# Mutating an antibody Fv against a Henriciella thioesterase domain protein

The target is an acyl-CoA thioesterase domain-containing protein from Henriciella sp.

Target sequence: MTKDAGLTDSLPDLQIKAPGDAVAKLPEGADESVLSALIIRAMQAHADSLAEARQARTVSVSLDMTGKPFAGGEVSLRSKVDRQTRTIIFMGGELCVQGDVIQKATAIFRLTEAG

Starting Fv, numbered sequentially along each chain: VH: EVQLVESGGGLIQPGGSLRLSCAASGLSVGINGMSWVRQAPGKGLEWVSVIDRNGIIDYADSVKGRFTISRDNSKNTLYLQMNSLRAEDTAVYYCARFEDYFDSWGQGTLVTVSS VL: DIQMTQSPSSLSASVGDRVTITCQASQDVLDFLNWYQQKPGKAPKLLIYDADKLYTGVPSRFSGSGSGTDFTFTISSLQPEDIATYYCQQSVSLPLTFGQGTRLEIK

Here is the predicted structure of the unmutated complex.
Amino acid sequence: MTKDAGLTDSLPDLQIKAPGDAVAKLPEGADESVLSALIIRAMQAHADSLAEARQARTVSVSLDMTGKPFAGGEVSLRSKVDRQTRTIIFMGGELCVQGDVIQKATAIFRLTEAG
Amino acid sequence: EVQLVESGGGLIQPGGSLRLSCAASGLSVGINGMSWVRQAPGKGLEWVSVIDRNGIIDYADSVKGRFTISRDNSKNTLYLQMNSLRAEDTAVYYCARFEDYFDSWGQGTLVTVSS
Amino acid sequence: DIQMTQSPSSLSASVGDRVTITCQASQDVLDFLNWYQQKPGKAPKLLIYDADKLYTGVPSRFSGSGSGTDFTFTISSLQPEDIATYYCQQSVSLPLTFGQGTRLEIK
């Protein structure tokens, strides 16, 4: 059942190796929406690692597919801080399958006080 | 209270070099984004360079390859090394804190590039 | 690079008038748009940040609005001490860029 409301339950687990470095196993037949969810979650985790006592709230996410074909298997999710102010994180990310960049992303996070 | 005090401006011939200094108090140049902004006589504000809180640096195209921003955290001082100066570099140079916006400015130091 | 274009380049108004200055970005800057006041011979001063937020200590007659590419700065009732040049500035992307400025005079 691919239409369940519990989207998180159907997503592969992310394995965070370090801030900005994550992997997951992509099931056979996964579509681009699974890729998008993975890179967004990976970038969120990276931003969370920088937030300390604050919350990293998404301001903007932009996703570009490269058009390269992909199949199941291990995916690599890499992200880096392109620029950071006291309250804003600008982040870039890439999702790779078997050496090919399948998706590129940018995100902007605002660091806000918890609550 | 934040204070930024620029120094090192003066009269120089085209092709010359100057180093501007910005002594800071009430903030740490090592953990704040810092920037140089210039203003030619009678003209508007032009961003010159930034070093963000993570040490990521960028420059306006008009000065790339000629100007270098740096900081010395032990002296709490921001620098702008200006080489190969041109007449169009004539301006008041402001040191400013830039995190989310330019909220602290020095009084500026005048650089005049003239034969 | 994101170009910032202000309108008008200059204006004259009377004390008590409502003054409006616009700023147009060549690309989407979200709400990362700031407004500065600069009096002759002085460093600029931040008035408005994040398009519509009043910086600490700034009088409430100053306000900002807009998002994306079109922004407005307003002085609700012009005072004599508001004679200055006003600049918008985007902070969404490097290089950071300012508008060309709007010089405001009292009639």
């Amino acid at each position: 059942m691919t239409k369940d409301a519990g989207l998180t339950d159907s997503l592969p687990d992310l394995q965070i190796k370090a801030p900005g470095d994550a992997v997951a196993k992509l099931p056979e037949g996964a579509d681009e929406s699974v890729l998008s969810a993975l890179i967004i979650r990976a970038m969120q985790a990276h931003a969370d690692s920088l937030a300390e006592a604050r919350q990293a709230r998404t301001v903007s996410v932009s996703l570009d597919m490269t058009g390269k074909p992909f199949a199941g298997g291990e995916v690599s999710l890499r992200s880096k801080v392109d620029r950071q102010t006291r309250t804003i994180i600008f982040m870039g990310g890439e999702l790779c399958v078997q050496g090919d960049v399948i998706q590129k992303a940018t995100a902007i996070f605002r660091l806000t006080e918890a609550g | 209270e934040v204070q930024l005090v620029e120094s090192g401006g003066g009269l120089i011939q085209p092709g010359g070099s100057l180093r501007l200094s910005c002594a800071a108090s009430g903030l740490s140049v090592g953990i704040n984004g810092m920037s140089w902004v210039r203003q030619a006589p009678g003209k508007g504000l032009e961003w010159v360079s930034v070093i963000d809180r993570n040490g990521i640096i960028d420059y306006a195209d008009s000065v790339k390859g000629r100007f270098t921003i740096s900081r010395d955290n032990s002296k709490n001082t921001l620098y702008l090394q200006m080489n190969s100066l041109r007449a169009e570099d004539t301006a008041v140079y402001y040191c400013a804190r830039f995190e989310d916006y330019f909220d602290s400015w020095g009084q500026g130091t005048l650089v005049t590039v003239s034969s | 690079d994101i170009q910032m274009t202000q309108s008008p380049s200059s204006l004259s108004a009377s004390v008590g008038d409502r003054v409006t200055i616009t700023c147009q970005a060549s690309q989407d800057v979200l709400d990362f748009l700031n407004w500065y006041q600069q009096k002759p011979g002085k460093a600029p001063k931040l008035l408005i940040y994040d398009a519509d937020k009043l910086y600490t200590g700034v009088p409430s007659r100053f306000s900002g609005s807009g998002s994306g590419t079109d922004f407005t700065f307003t002085i609700s009732s012009l005072q004599p001490e508001d004679i200055a040049t006003y600049y918008c500035q985007q902070s969404v992307s490097l290089p950071l860029t300012f508008g060309q400025g709007t010089r405001l005079e009292i009639k």

All structures and binding effects here are computed predictions, and none was measured in an experiment.

## Step 1: VH V29L

VH V29L is predicted to roughly match the starting design, which remains the baseline. Neither valine nor the longer leucine makes a lasting target contact from this CDR-H1 position, which probably explains the indifference.

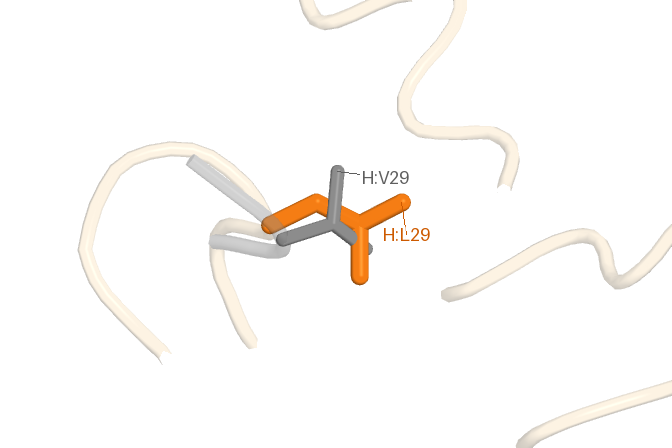
VH V29L, with the old side chain gray and the new one orange; target residues, blue in other close-ups, are too distant to appear. Throughout, dashed lines are the polar contacts of just the one model drawn; the text follows the consensus of the predictions, so the two can differ.

## Step 2: VL D31E + V92Y + L96F

The VL D31E + V92Y + L96F variant is predicted to bind less strongly than the baseline. VL E31 preserves the salt bridge to target R110. In CDR-L3, VL Y92 keeps a backbone hydrogen bond to target R83 and adds packing against target I108, while VL F96 turns a glancing contact with target R83 into a closer one. These contacts do not explain the decline.

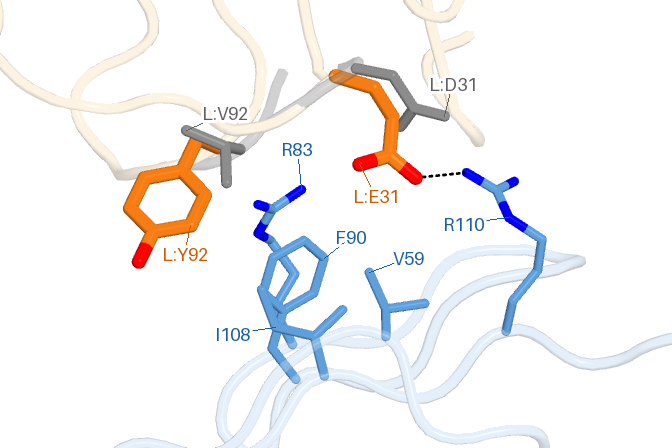
VL V92Y + D31E with target V59, R83, F90, I108 and R110.

## Step 3: VH F98L + Y101R and VL F32S + S93D

Taken as a set, VH F98L + Y101R and VL F32S + S93D are expected to weaken binding greatly. No reliable pose emerges, so only the old contacts offer clues.

VL F32 lay against target I88, F90 and I108, a hydrophobic patch that a small, polar serine would cover poorly. VH Y101 grazed target R86, where an arginine could meet charge repulsion. VH F98 and VL S93 only brushed target R83.

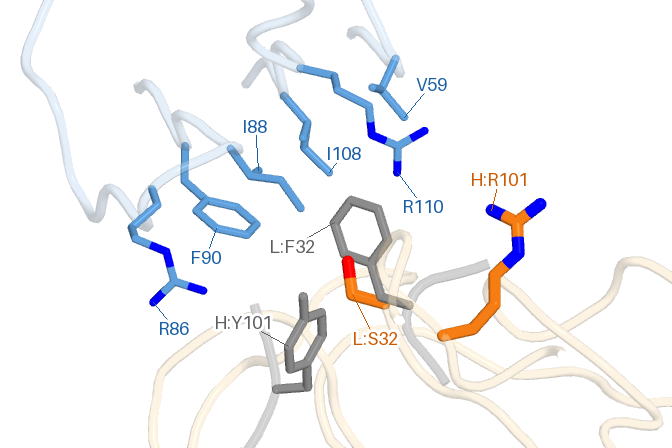
VL F32S and VH Y101R with target V59, R86, I88, F90, I108 and R110.

## Step 4: VH R53S + I56M and VL D31F + L94R

For VH R53S + I56M and VL D31F + L94R, the predicted binding outlook is strongly negative. This variant cannot be placed with confidence either.

VL D31F removes an acid that paired with target R110, and VL L94R puts a positive charge where leucine met target R83. VH R53S shortens a side chain that rested on target T85 and R86, while VH I56 had only skimmed target V81, D82 and R83. Any of these mutations could contribute.

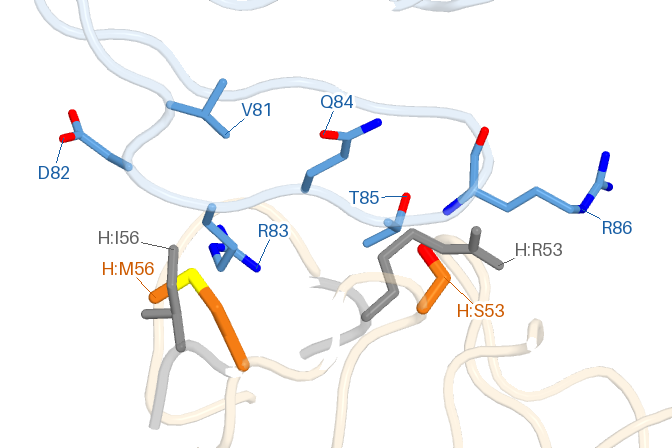
VH R53S + I56M beside target V81 through R86.

## Step 5: VH R53K

VH R53K underperforms the baseline in the prediction. Arginine at this CDR-H2 position lies along target loop residues T85 and R86, whereas lysine leans on target Q84. Both are positive, so arginine's reach and flat guanidinium group may be what suit this loop.

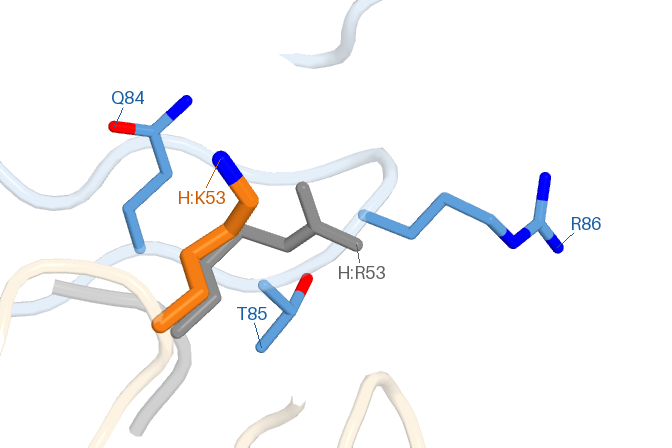
VH R53K with target Q84, T85 and R86.

## Step 6: VH F98D

The VH F98D variant is predicted to bind far more strongly and becomes the baseline. This CDR-H3 position makes little direct contact: phenylalanine grazed target R83, and aspartate grazes target R83 and T85. Elsewhere, VH D100 gains a hydrogen bond to the backbone of target T87, and VL V92 loses its backbone bond to target R83.

Those changes seem modest for so large a gain. A small acid may complement this arginine-rich surface, or let CDR-H3 settle better against the target loop.

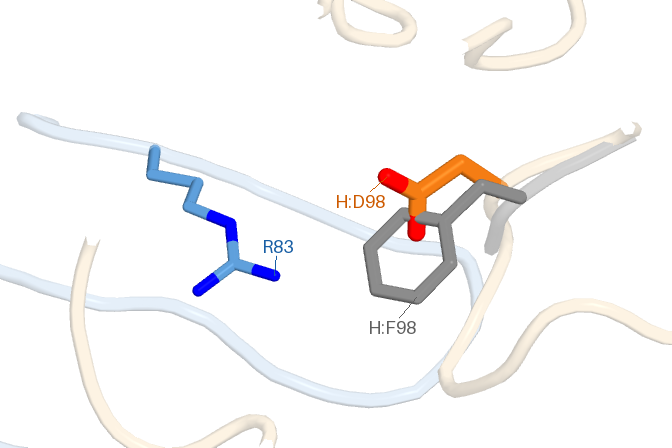
VH F98D near target R83.

## Step 7: VH V29L and VL L30I + A51G

Together, VH V29L and VL L30I + A51G are expected to tighten binding, and all three join the baseline. VL L30 only skimmed target V59, S60 and I108, while the β-branched isoleucine nestles against target V59. VL F32, meanwhile, loses its packing with target F90.

The other two positions make no stable target contact before or after. Better hydrophobic fit at VL 30 is plausible, but this step does not isolate it.

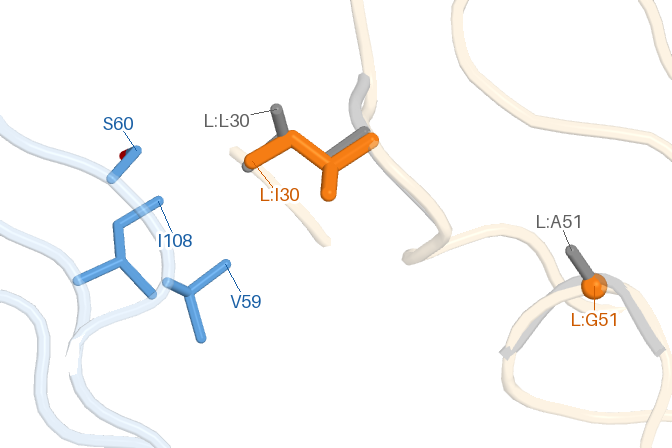
VL L30I + A51G with target V59, S60 and I108.

## Step 8: VH I31S and VL S91G + V92I + P95T

The computed binding outlook for VH I31S and VL S91G + V92I + P95T is positive, and the set is carried forward. VL I92 packs against target I108, which the shorter valine hardly reached. VL G91 stays marginal near target F90, and VH 31 and VL 95 remain without stable contacts.

In CDR-H2, VH V50 and D52 now press on target R83, and VH I56 on target V81. Packing is lost between VH E99 and target R86, and between VL I30 and target V59. The benefit may come from this broader resettling.

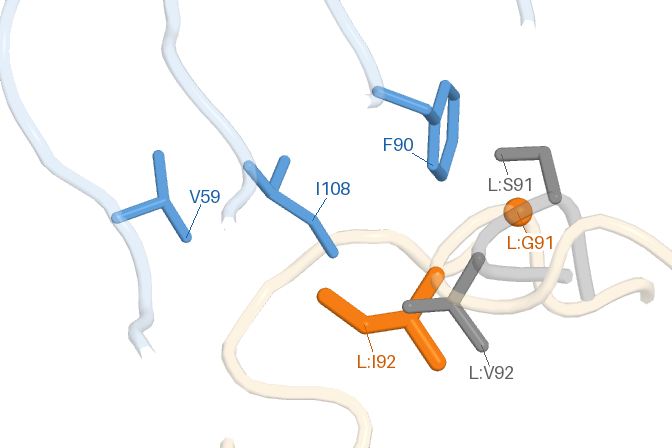
VL V92I + S91G with target V59, F90 and I108.

## Step 9: VH R53Y + I56L and VL F32M

The set VH R53Y + I56L and VL F32M is predicted to fall far below the baseline. The VL F32 ring spanned target V59, I88, I108 and R110, of which methionine retains only I88. VH L56 holds target V81 but lets go of D82.

VH Y53 adds packing with target R86 and a backbone hydrogen bond with target Q84, while VH E99 trades its bond to the target R86 backbone for a salt bridge. Lost hydrophobic coverage may outweigh the additions.

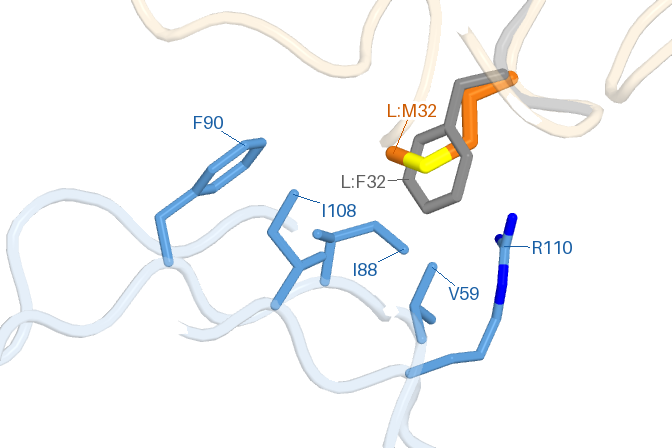
VL F32M with target V59, I88, F90, I108 and R110.

## Step 10: VH D52F and VL D50Q + I92V + L94D

The variant with VH D52F and VL D50Q + I92V + L94D is modelled as binding far less strongly. VH F52 lies across target R83, Q84 and T85 but lacks aspartate's hydrogen bond to the Q84 backbone. Neutral VL Q50 touches target R110 without the salt bridge.

VL V92 exchanges packing at target I108 for a backbone bond to target R83, and VL D94 gives up leucine's contacts with target D82 and F90. Polar and hydrophobic losses probably both count.

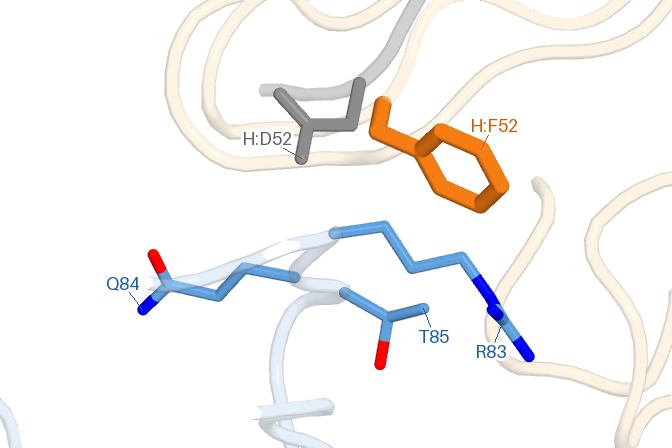
VH D52F with target R83, Q84 and T85.

## Step 11: VH D52Y + R53K + D98G

In combination, VH D52Y + R53K + D98G are expected to loosen binding sharply. The pose shifts: VH Y52 hydrogen-bonds to target R83 in place of the Q84 backbone, VH K53 leaves target Q84 and T85, and VH N54 loses its bond to target Q84. VH G98 merely grazes target R86 and removes the aspartate that helped in step 6, so several causes are plausible.

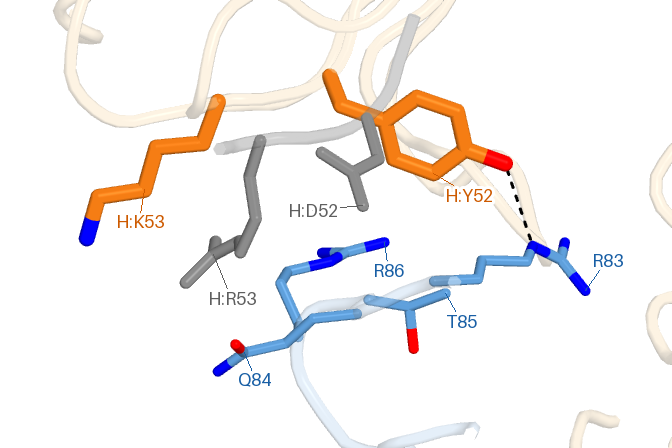
VH D52Y + R53K with target R83 through R86.

## Step 12: VH V50E and VL F32V + L94E

With VH V50E and VL F32V + L94E, the modelled binding outlook is much poorer. VH E50 loses valine's contact with target R83, and VL E94 keeps packing there but leaves target D82 and F90. VL V32 reaches only target I88.

Neither glutamate forms a salt bridge with target R83, suggesting that these positions serve better as nonpolar packing partners.

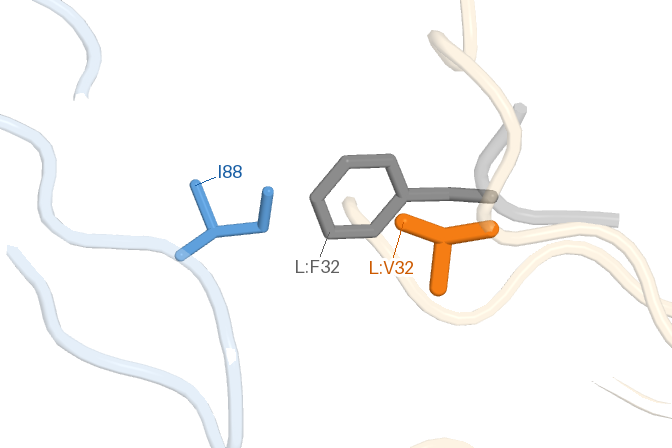
VL F32V with target I88, the old binder laid onto the new pose.

## Step 13: VL I92R

VL I92R stands about level with the baseline in predicted binding and is not adopted. Arginine preserves the packing against target I108 and adds a hydrogen bond to target S60. Its aliphatic stem may substitute for isoleucine, with the new bond perhaps offset by the cost of shedding water.

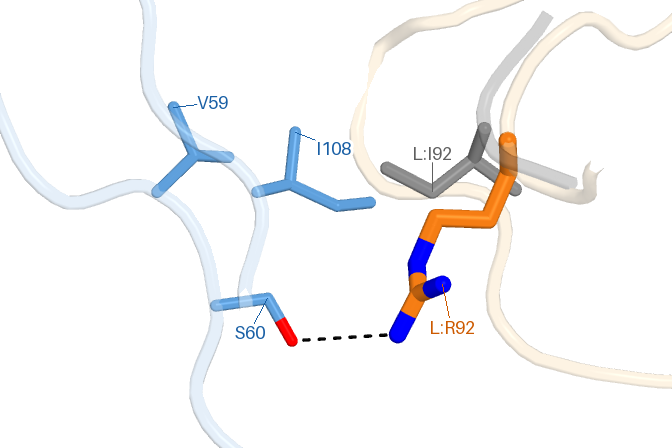
VL I92R with target V59, S60 and I108.

## Step 14: VH S31T and VL I30L + D31N

The variant with VH S31T and VL I30L + D31N is predicted to bind about as strongly, leaving the baseline unchanged. VH 31 still lacks a stable contact, and VL 30 still grazes target V59. VL N31 forfeits the salt bridge to target R110, and VL F32 stops packing against that arginine. The bridge appears dispensable here, perhaps because VL D50 still pairs with target R110.

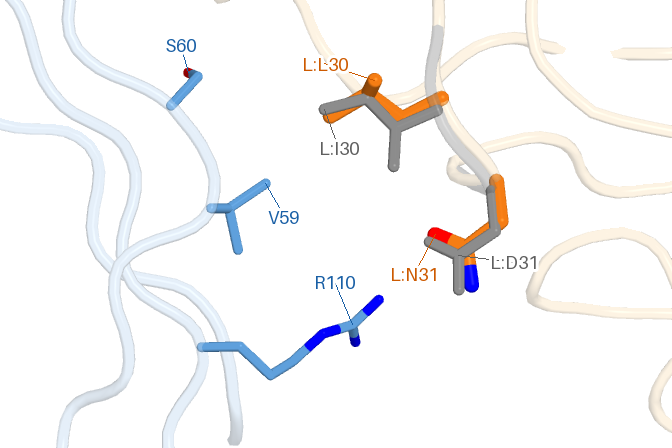
VL D31N + I30L with target V59, S60 and R110.

## Step 15: VH D100Y and VL D50R + L94F

Taken together, VH D100Y and VL D50R + L94F are expected to make binding far weaker. No dependable pose results.

VH D100 had hydrogen-bonded to target T85 and T87 and formed a salt bridge with target R86, a network tyrosine is unlikely to reproduce. VL D50R reverses a charge facing target R110, and VL L94F adds bulk where leucine fitted against target D82, R83 and F90. Their effects cannot be separated.

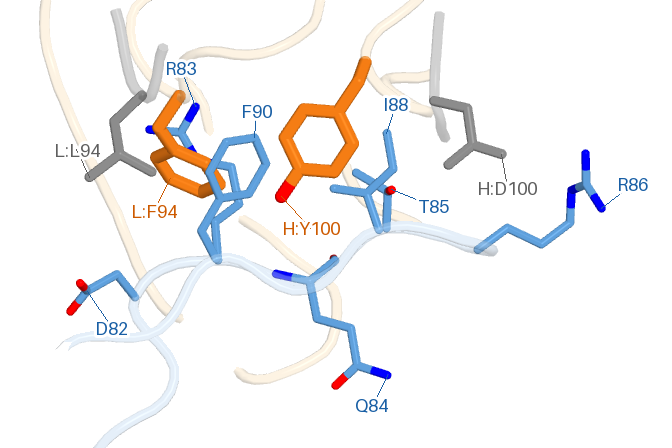
VH D100Y and VL L94F laid onto the earlier design's pose, with target D82 through R86, I88 and F90.

## The final design

The best design comes from step 8 and is predicted to bind far better than the start, with a confidently modelled interface. It carries VH V29L + I31S + F98D and VL L30I + A51G + S91G + V92I + P95T.

Final Fv: VH: EVQLVESGGGLIQPGGSLRLSCAASGLSLGSNGMSWVRQAPGKGLEWVSVIDRNGIIDYADSVKGRFTISRDNSKNTLYLQMNSLRAEDTAVYYCARDEDYFDSWGQGTLVTVSS VL: DIQMTQSPSSLSASVGDRVTITCQASQDVIDFLNWYQQKPGKAPKLLIYDGDKLYTGVPSRFSGSGSGTDFTFTISSLQPEDIATYYCQQGISLTLTFGQGTRLEIK

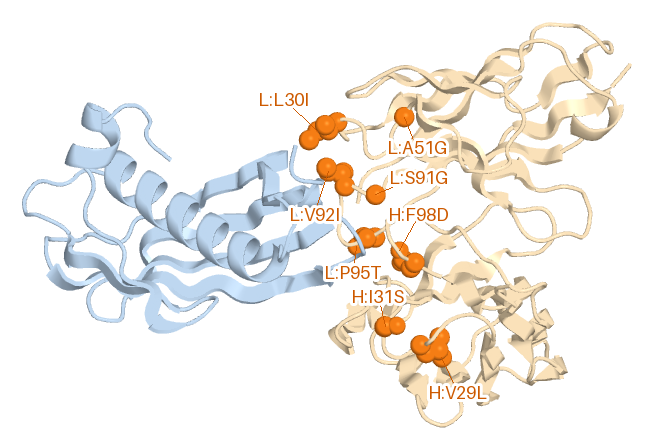
The final complex, with the target pale blue, the binder pale orange and side chains that differ from the start as orange spheres.

## What this target wants

Around target R83 through T87, the predictions favor small acids and hydrogen-bonding partners. VH D100 grips the loop, VH E99 bonds to the target R86 backbone, VH D52 and N54 engage target Q84, and VH D58 pairs with target R83. Single mutations support aspartate over phenylalanine at VH 98 and arginine over lysine at VH 53.

On the target's strands, they favor nonpolar packing: an aromatic VL F32 over target V59, I88 and I108, with aliphatic VL L94, VH V50 and VH I56 along target V81 through R83. VL 92 can meet target I108 with isoleucine or arginine. An acid facing target R110 looks useful, and VL D50 may suffice.

The changes to avoid, judging from combined mutations, are replacing the VL F32 ring, putting aromatics at VH 52 or 100, charging VL 94 or VH 50, and removing the acid at VL 50.